# Reshaping a nanobody interface with a Streptomyces carrier domain-containing protein

The target was a carrier domain-containing protein from Streptomyces, possibly just one domain of it: MSSSAARGSGSDVDRIVTGHWRDTLQLDDDYEDYTFYELGGTSLTAAQLVLTLGRELGCRISVQAVADNPTLRQFRAHVLSIAAQAGA

The starting binder was a 122-residue nanobody: QVQLQESGGGLVQAGGSLRLSCAVSGSSASSLIMDWYRQAPGKQRELVASLFLGGGTRYADSVKGRFTITRDNAKNTVYLQMNSLKPEDTAVYYCHALRVRRVSPGESNDYWGQGTQVTVSS

This is the structural model for those sequences.
Amino acid sequence: MSSSAARGSGSDVDRIVTGHWRDTLQLDDDYEDYTFYELGGTSLTAAQLVLTLGRELGCRISVQAVADNPTLRQFRAHVLSIAAQAGA
Amino acid sequence: QVQLQESGGGLVQAGGSLRLSCAVSGSSASSLIMDWYRQAPGKQRELVASLFLGGGTRYADSVKGRFTITRDNAKNTVYLQMNSLKPEDTAVYYCHALRVRRVSPGESNDYWGQGTQVTVSS
Repeated sequence: MSSSAARGSGSDVDRIVTGHWRDTLQLDDDYEDYTFYELGGTSLTAAQLVLTLGRELGCRISVQAVADNPTLRQFRAHVLSIAAQAGA
Repeated sequence: QVQLQESGGGLVQAGGSLRLSCAVSGSSASSLIMDWYRQAPGKQRELVASLFLGGGTRYADSVKGRFTITRDNAKNTVYLQMNSLKPEDTAVYYCHALRVRRVSPGESNDYWGQGTQVTVSS
């Protein structure tokens, strides 16, 4: 159980984001450089993803974060930055 | 298993048009990322066009504005409309499908057609 003062390591955050991204889109691999929407995502599933991640990581993630960082590679890096700031 | 059958290739004069077809069986084409690749003699196979699950498309810079990828769901067929053809477009064109959603463990997730020759004469 992570505390509000600390989040998991960078590898833990990456794993958590990747897991929820894949589960939300029902993917069999990461497909890191396809966009969320190219993989069949919608505004609704993007909102569900960021709410789930925000609750699990203990930080607020805007639904706009998917639009601004639409690939897993981009989104994972963005969320890692948010989680690091929240832990600081 | 997904199977892909290309058709519509042939000989055409520069400046002409041609429409390639890729008939999809074994799955709905709308559940797959559908691509066209091409391979010219002595060159590596290159991506030409993609049609994604959300309906978005991408094109190689060399064909942008001239080629259009579409899908007819009723016929379960993907097309590549090729306009303003150039001799440099001469290649074997391959249909490719990528299944990104998990449906069964151990199944292949990418599929290739056998290709169709397009020859553009000067």

Numbering is sequential along each chain, rather than by an antibody scheme. All structures and binding effects came from computed models, not measurements.

The site comprised target Arg22, Asp23, Leu25, Tyr37, Glu38 and Leu39 in helices, and Gln26, Leu27, Asp28, Asp29, Tyr31, Tyr34, Thr35 and Gly40 in loops.

Initially, Ile33 in the binder's CDR1 rested on target Tyr34. In CDR2, Phe52 lay against target Tyr34 and Glu38, and Arg58 formed a salt bridge with that glutamate. Binder Leu53 shared a backbone hydrogen bond with the same residue and covered target Leu39 and Gly40.

In CDR3, Val100 nestled among target Leu27, Tyr31 and Leu39. The backbones of binder Val100 and Arg102 bonded to those of target Asp28 and Gln26, respectively. Binder Arg99 paired with target Asp28, while binder Leu98 and Asn109 met target Tyr31.

## 1. p.Arg101Phe and p.Val103Arg

For this binder, p.Arg101Phe with p.Val103Arg was predicted to be roughly binding-neutral. In CDR3, Arg101 had only grazed the target, whereas Phe101 settled against target Gln26. Val103 had lacked a steady partner, and Arg103 formed a salt bridge with target Asp28. These contacts did not explain the absence of a gain, and the starting design was kept.

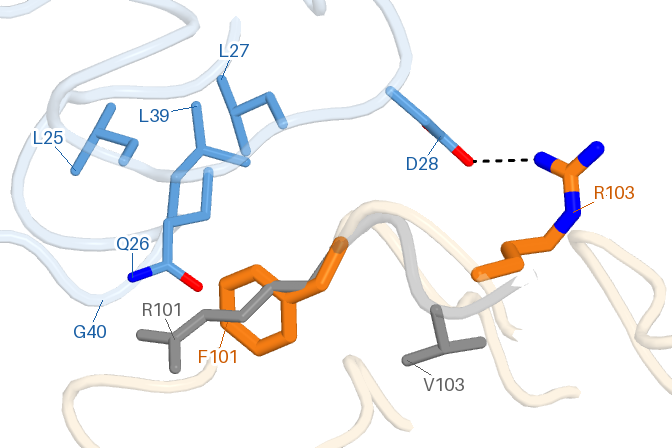
The p.Arg101Phe and p.Val103Arg replacements near target Gln26 and Asp28, with old side chains gray, new ones orange and target residues blue. Here and below, any dashes link polar atoms that lie close in one sampled model; the text counts only contacts that most of the models share.

## 2. p.Gly54Glu, p.Leu98Gln and p.Val100Asn

Basically, p.Gly54Glu, p.Leu98Gln and p.Val100Asn pushed predicted binding far downward. The variant could not be placed reliably on the target. Judging from the earlier pose, the CDR3 amides probably suited the hydrophobic surface around target Tyr31 poorly, while Glu54 in CDR2 may have been repelled by target Glu38.

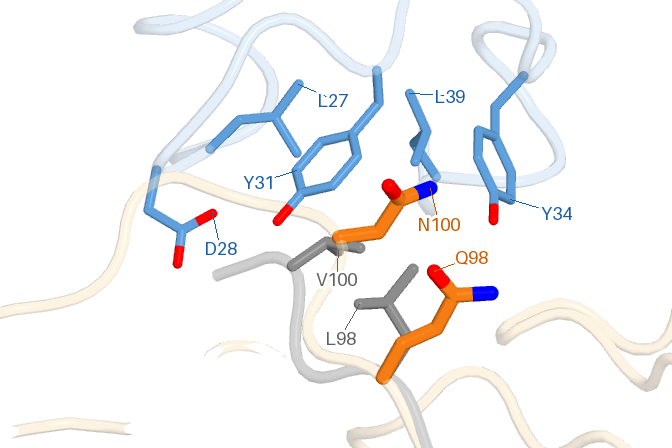
The p.Val100Asn and p.Leu98Gln replacements laid onto the earlier pose, beside target Leu27, Tyr31 and Leu39.

## 3. p.Leu53Val and p.Val100Tyr

The variant with p.Leu53Val and p.Val100Tyr was predicted to bind much less strongly than the best design so far. Again, no dependable pose emerged. Both original residues had touched target Leu39. Tyrosine may have been too bulky for the niche of binder Val100, and the shorter Val53 may have reached the target poorly.

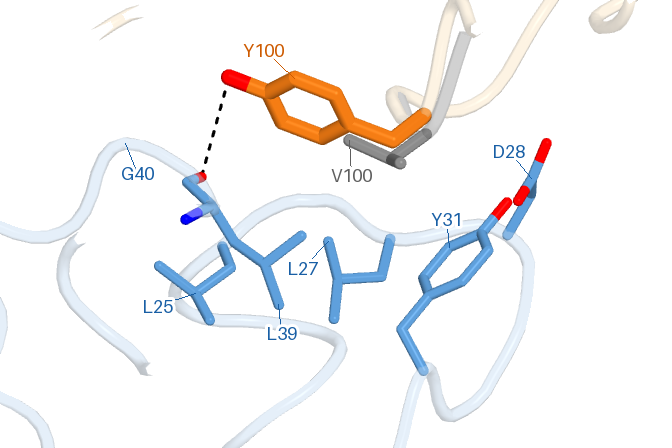
The p.Val100Tyr replacement with target Leu27, Tyr31 and Leu39.

## 4. p.Arg58Asn and p.Arg99His

Introducing p.Arg58Asn and p.Arg99His greatly lowered predicted affinity. Binder Asn58 lost the salt bridge to target Glu38, and binder His99 gave up the one to target Asp28, merely brushing it. New packing of binder Arg101 on target Gln26 apparently could not make up for removing positive charge opposite these carboxylates.

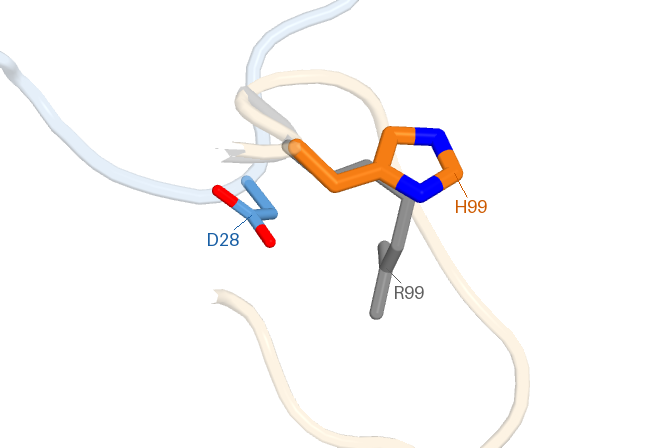
The p.Arg99His replacement beside target Asp28.

## 5. p.Ser30Asp, p.Arg99Asn and p.Ser108Pro

For this binder, p.Ser30Asp, p.Arg99Asn and p.Ser108Pro together made little difference to computed binding, so the starting design stayed. Binder positions 30 and 108 had no stable target contact before or after. Asn99 surrendered the salt bridge to target Asp28, suggesting that this bridge was dispensable and that losing binder Arg58 had mattered more in variant 4.

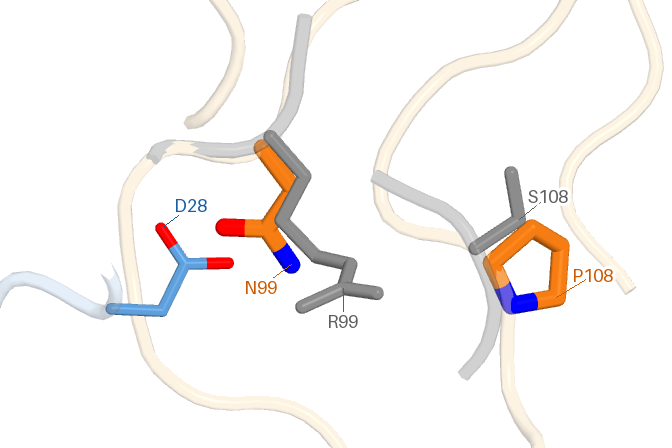
The p.Arg99Asn and p.Ser108Pro replacements, shown with target Asp28.

## 6. p.Phe52Arg, p.Arg99Asn and p.Val103Arg

Together, p.Phe52Arg, p.Arg99Asn and p.Val103Arg pushed predicted binding upward, and all three were carried forward. In CDR2, Arg52 preserved the phenylalanine's packing against target Tyr34 and Glu38 and added a salt bridge to the latter. Arginine can do both because its charge sits on a long aliphatic stem.

In CDR3, the bridge to target Asp28 passed from position 99 to Arg103. Both CDR3 replacements had appeared in neutral variants, making Arg52 a plausible contributor, although its effect was not isolated.

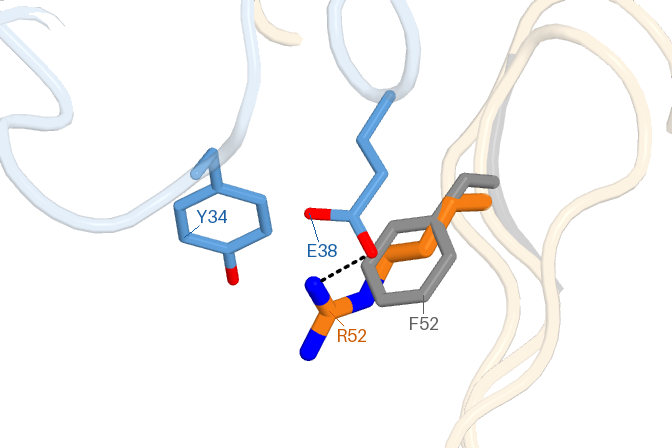
The p.Phe52Arg replacement beside target Tyr34 and Glu38.

## 7. p.Arg58Ser and p.Leu98Phe

With p.Arg58Ser and p.Leu98Phe, the variant was expected to bind far less strongly than the best design so far. Binder Phe98 leaned on target Tyr31, which Leu98 by now only skimmed, but binder Ser58 lost the salt bridge to target Glu38. As in variant 4, a large loss accompanied removal of Arg58, pointing to a need for it even with Arg52 present.

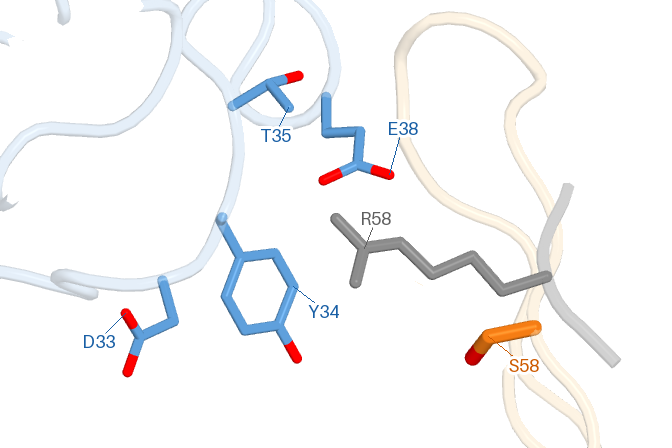
The p.Arg58Ser replacement with target Asp33, Tyr34, Thr35 and Glu38.

## 8. p.Ser104Pro and p.Asn109Arg

Introducing p.Ser104Pro and p.Asn109Arg into CDR3 raised predicted affinity, and both were retained. Asn109 had been only loosely touching target Asp28 and Tyr31, whereas Arg109 formed salt bridges with target Asp28 and Asp29. A long cationic side chain seemed well matched to these adjacent acids. Binder position 104 made no steady contact either way, though proline may have stiffened the loop.

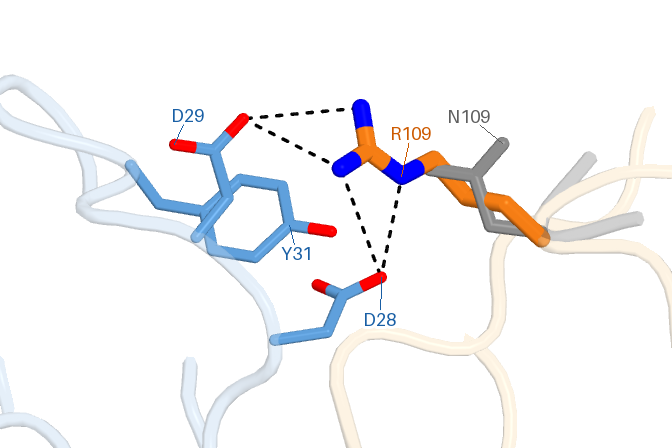
The p.Asn109Arg replacement with target Asp28, Asp29 and Tyr31.

## 9. p.Leu32Tyr, p.Gly54Asn and p.Arg101Phe

For this binder, p.Leu32Tyr, p.Gly54Asn and p.Arg101Phe helped modelled binding, and the variant became the best design so far. Binder Gly54 had scarcely reached target Tyr37, while Asn54 lay against both it and Glu38. Binder position 101 exchanged a hydrogen bond and packing with target Gln26 for hydrophobic contact with target Leu27. Position 32 in CDR1 still had no steady partner.

Added packing was a plausible cause. However, Phe101 had also appeared in neutral variant 1, so any contribution from it may have depended on its surroundings.

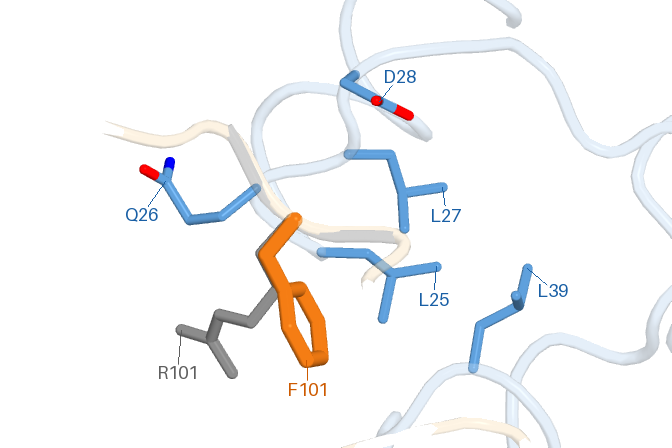
The p.Arg101Phe replacement near target Gln26, Leu27 and Leu39.

## 10. p.Arg52Asn, p.Leu53Ile and p.Phe101Asn

Basically, p.Arg52Asn, p.Leu53Ile and p.Phe101Asn drove predicted binding sharply downward. Binder Asn52 still touched target Glu38 but lost the salt bridge and the contact with target Tyr34. Binder Ile53 kept only its packing against target Gly40, and neighbouring Asn54 came off the glutamate. Binder Asn101 left target Leu27 to bond with the backbone of target Leu25 and Gln26, which apparently could not offset a loosened CDR2.

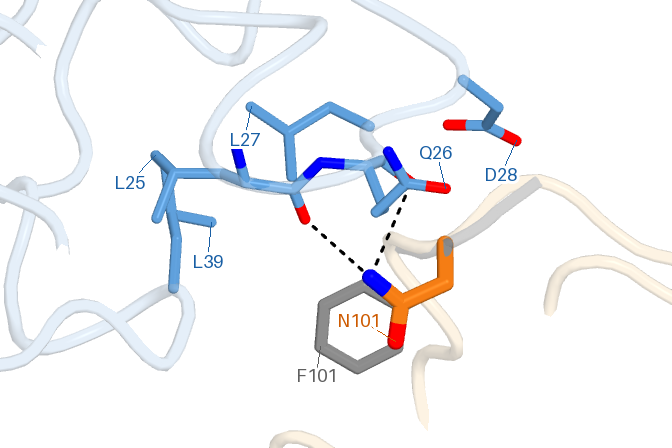
The p.Phe101Asn replacement near target Leu25, Gln26 and Leu27.

## 11. p.Arg52Trp, p.Leu53His and p.Phe101Lys

The variant carrying p.Arg52Trp, p.Leu53His and p.Phe101Lys was predicted to bind much more weakly than the best design so far. Binder Trp52 maintained the packing but offered no charge to target Glu38. Binder His53 lost target Leu39, and binder Ile33 lost target Tyr34. Lys101 in CDR3 left target Leu27 for Gln26 and the backbone of Leu25 and Leu39. Lost charge pairing and thinner hydrophobic contact could both have contributed.

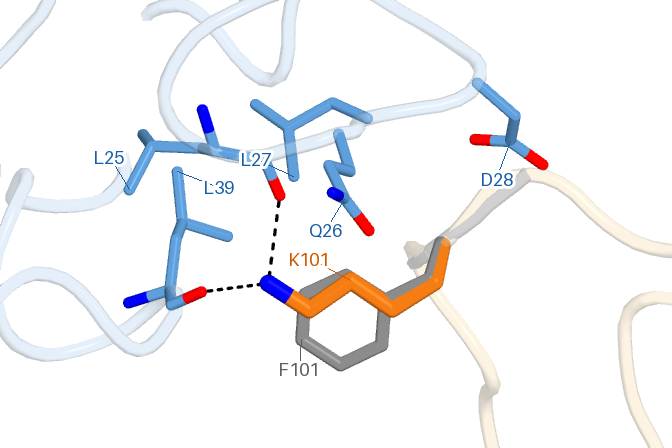
The p.Phe101Lys replacement with target Leu25, Gln26, Leu27 and Leu39.

## 12. p.Phe101Met and p.Arg102Ile

Introducing p.Phe101Met and p.Arg102Ile lowered computed affinity substantially. Binder Met101 lay on target Gln26 instead of Leu27. Binder Arg102, despite the nearby like charge of target Arg22, had by now acquired a salt bridge to target Asp23 and a hydrogen bond to the target Leu27 backbone. Ile102 lost both while retaining the packing and main-chain pairing, suggesting that arginine's polar tip mattered.

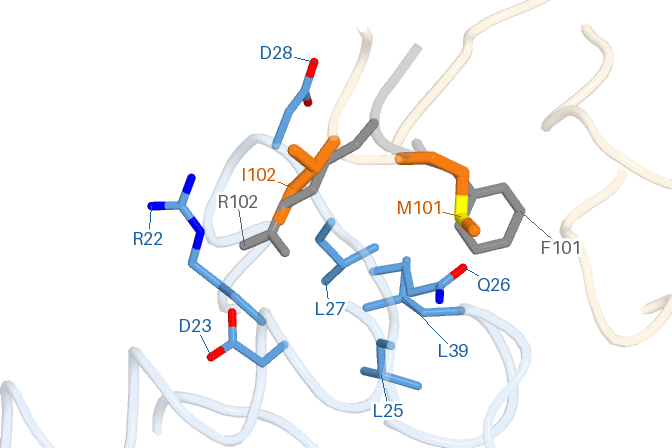
The p.Arg102Ile and p.Phe101Met replacements near target Arg22, Asp23, Gln26 and Leu27.

## 13. p.Arg52Ser, p.Phe101Ile and p.Arg102His

For this binder, p.Arg52Ser, p.Phe101Ile and p.Arg102His severely hindered predicted binding. Binder Ser52 lost target Tyr34 and the bridge to Glu38, while binder Ile101 met target Gln26 rather than Leu27. His102 in CDR3 kept the hydrogen bonds to the target backbone but not the bridge to target Asp23. Hydrogen bonding, including a new link from binder Arg58 to the target Asp33 backbone, seemed a poor substitute for charge pairing.

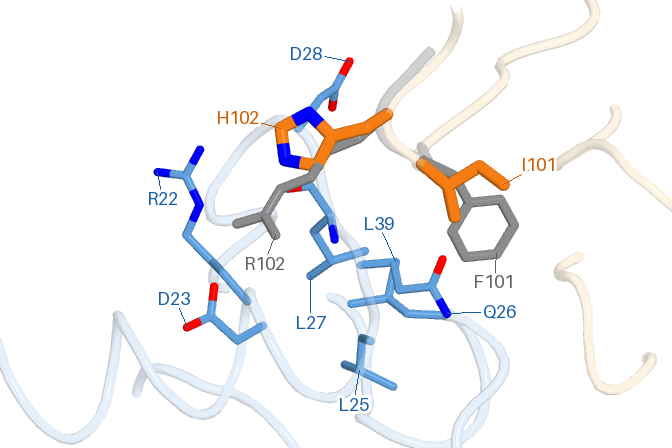
The p.Arg102His and p.Phe101Ile replacements with target Asp23, Gln26, Leu27 and Asp28.

## 14. p.Leu98Val, p.Val100Glu and p.Arg102Tyr

Together, p.Leu98Val, p.Val100Glu and p.Arg102Tyr sent modelled binding far downward. With no trustworthy pose, only the old contacts offered clues. Binder Leu98 had been marginal, but Glu100 would have put a carboxylate into a hydrophobic niche beside target Asp28. Binder Tyr102 could not have sustained the salt bridge to target Asp23.

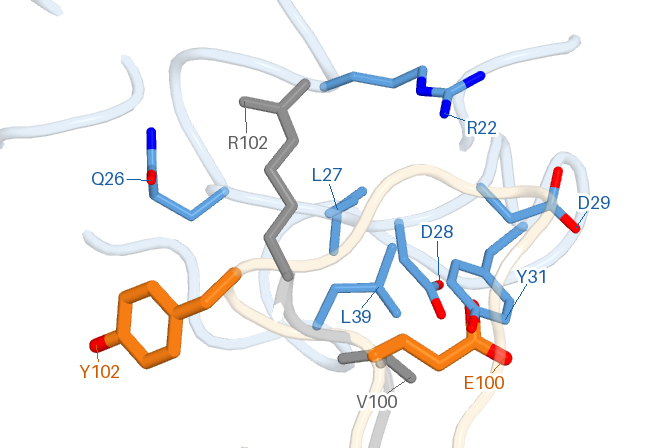
The p.Arg102Tyr and p.Val100Glu replacements laid onto the earlier pose, near target Leu27, Asp28, Tyr31 and Leu39.

## 15. p.Leu53Gly and p.Phe101Tyr

The p.Leu53Gly and p.Phe101Tyr variant was expected to bind far less strongly than the best design so far. Binder Tyr101 kept target Leu27 and added packing and a hydrogen bond at target Leu39. Binder Gly53 retained the backbone bond to target Glu38 but no longer covered Leu39 and Gly40. The missing leucine side chain seemed the likelier cause, though a cost from the new hydroxyl remained possible.

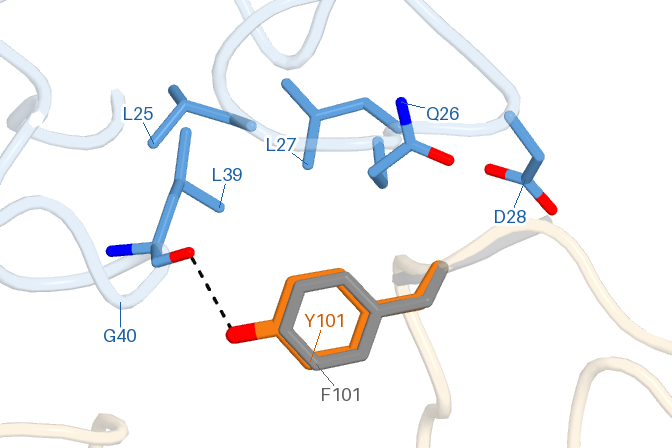
The p.Phe101Tyr replacement near target Leu27, Leu39 and Gly40.

## 16. p.Leu53Met and p.Arg103Pro

Introducing p.Leu53Met and p.Arg103Pro greatly reduced predicted affinity. Binder Met53 kept the backbone bond, but its packing shifted from target Leu39 and Gly40 to Glu38 and Leu39. Binder Pro103 lost the salt bridge to target Asp28. Proline may also have distorted CDR3, since packing against target Gln26 passed from binder Arg102 to Phe101.

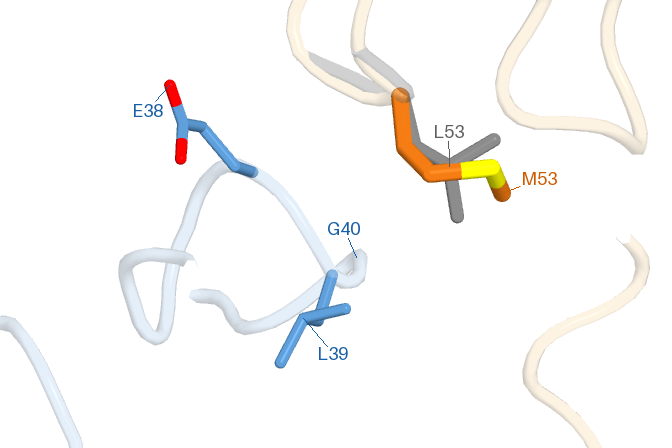
The p.Leu53Met replacement beside target Glu38, Leu39 and Gly40.

## 17. p.Arg52Phe, p.Phe101Arg and p.Arg103Val

For this binder, restoring starting residues through p.Arg52Phe, p.Phe101Arg and p.Arg103Val hindered predicted binding. Binder positions 52 and 103 lost their bridges to target Glu38 and Asp28, and binder Arg101 traded target Leu27 for a hydrogen bond to Gln26. Binder Asn54 and Arg109 also let go of target Glu38 and Asp29, respectively, suggesting that these contacts supported one another.

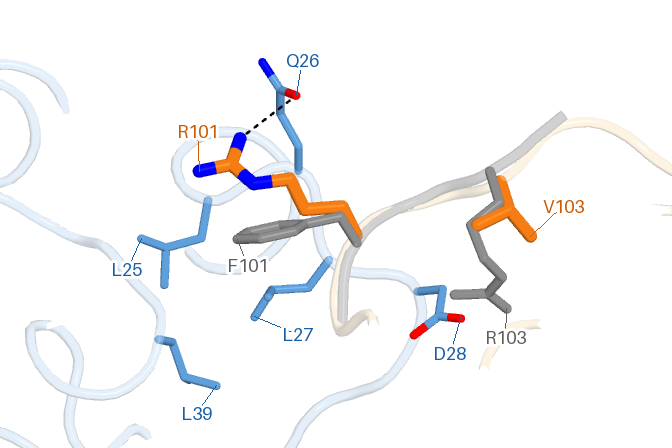
The p.Phe101Arg and p.Arg103Val replacements near target Gln26, Leu27 and Asp28.

## The final design

Variant 9 was the overall best, with a confidently modelled interface and far better predicted binding than the start. It carried p.Leu32Tyr, p.Phe52Arg, p.Gly54Asn, p.Arg99Asn, p.Arg101Phe, p.Val103Arg, p.Ser104Pro and p.Asn109Arg.

Its sequence was: QVQLQESGGGLVQAGGSLRLSCAVSGSSASSYIMDWYRQAPGKQRELVASLRLNGGTRYADSVKGRFTITRDNAKNTVYLQMNSLKPEDTAVYYCHALNVFRRPPGESRDYWGQGTQVTVSS

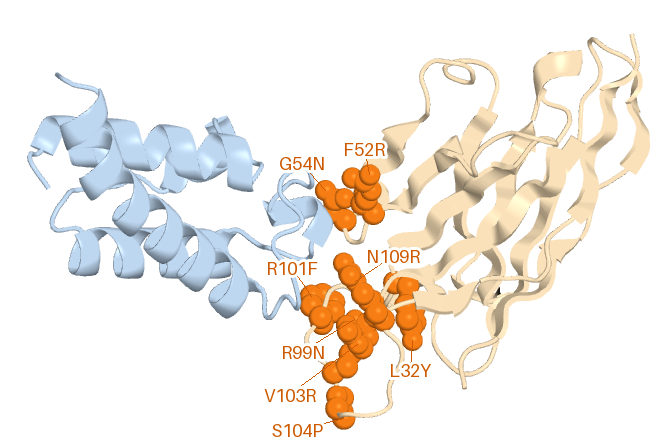
The whole final complex, with the target pale blue, the binder pale orange and side chains differing from the start as orange spheres.

## What this target wants from a binder

Because replacements always came in groups, preferences at single positions remained inferences. The predictions favored arginines facing the target's acids: binder Arg52 and Arg58 at target Glu38, Arg102 at target Asp23, Arg103 at target Asp28, and Arg109 at target Asp28 and Asp29. Placement seemed to count, since the binder could spare the arginines at 99 and 101.

Between these charges, the predictions favored a fitted hydrophobic centre: compact Val100 among target Leu27, Tyr31 and Leu39, Leu53 over target Leu39 and Gly40, and, more tentatively, Phe101 on target Leu27. Backbone hydrogen bonds from binder positions 53, 100 and 102 tied the loops to the site, while binder Ile33 and Asn54 added packing on target Tyr34 and Tyr37.

The predictions argued against removing the final design's paired arginines, putting polar or bulky residues at binder position 100, replacing binder Leu53 even conservatively, or trading hydrophobic packing for extra hydrogen bonds.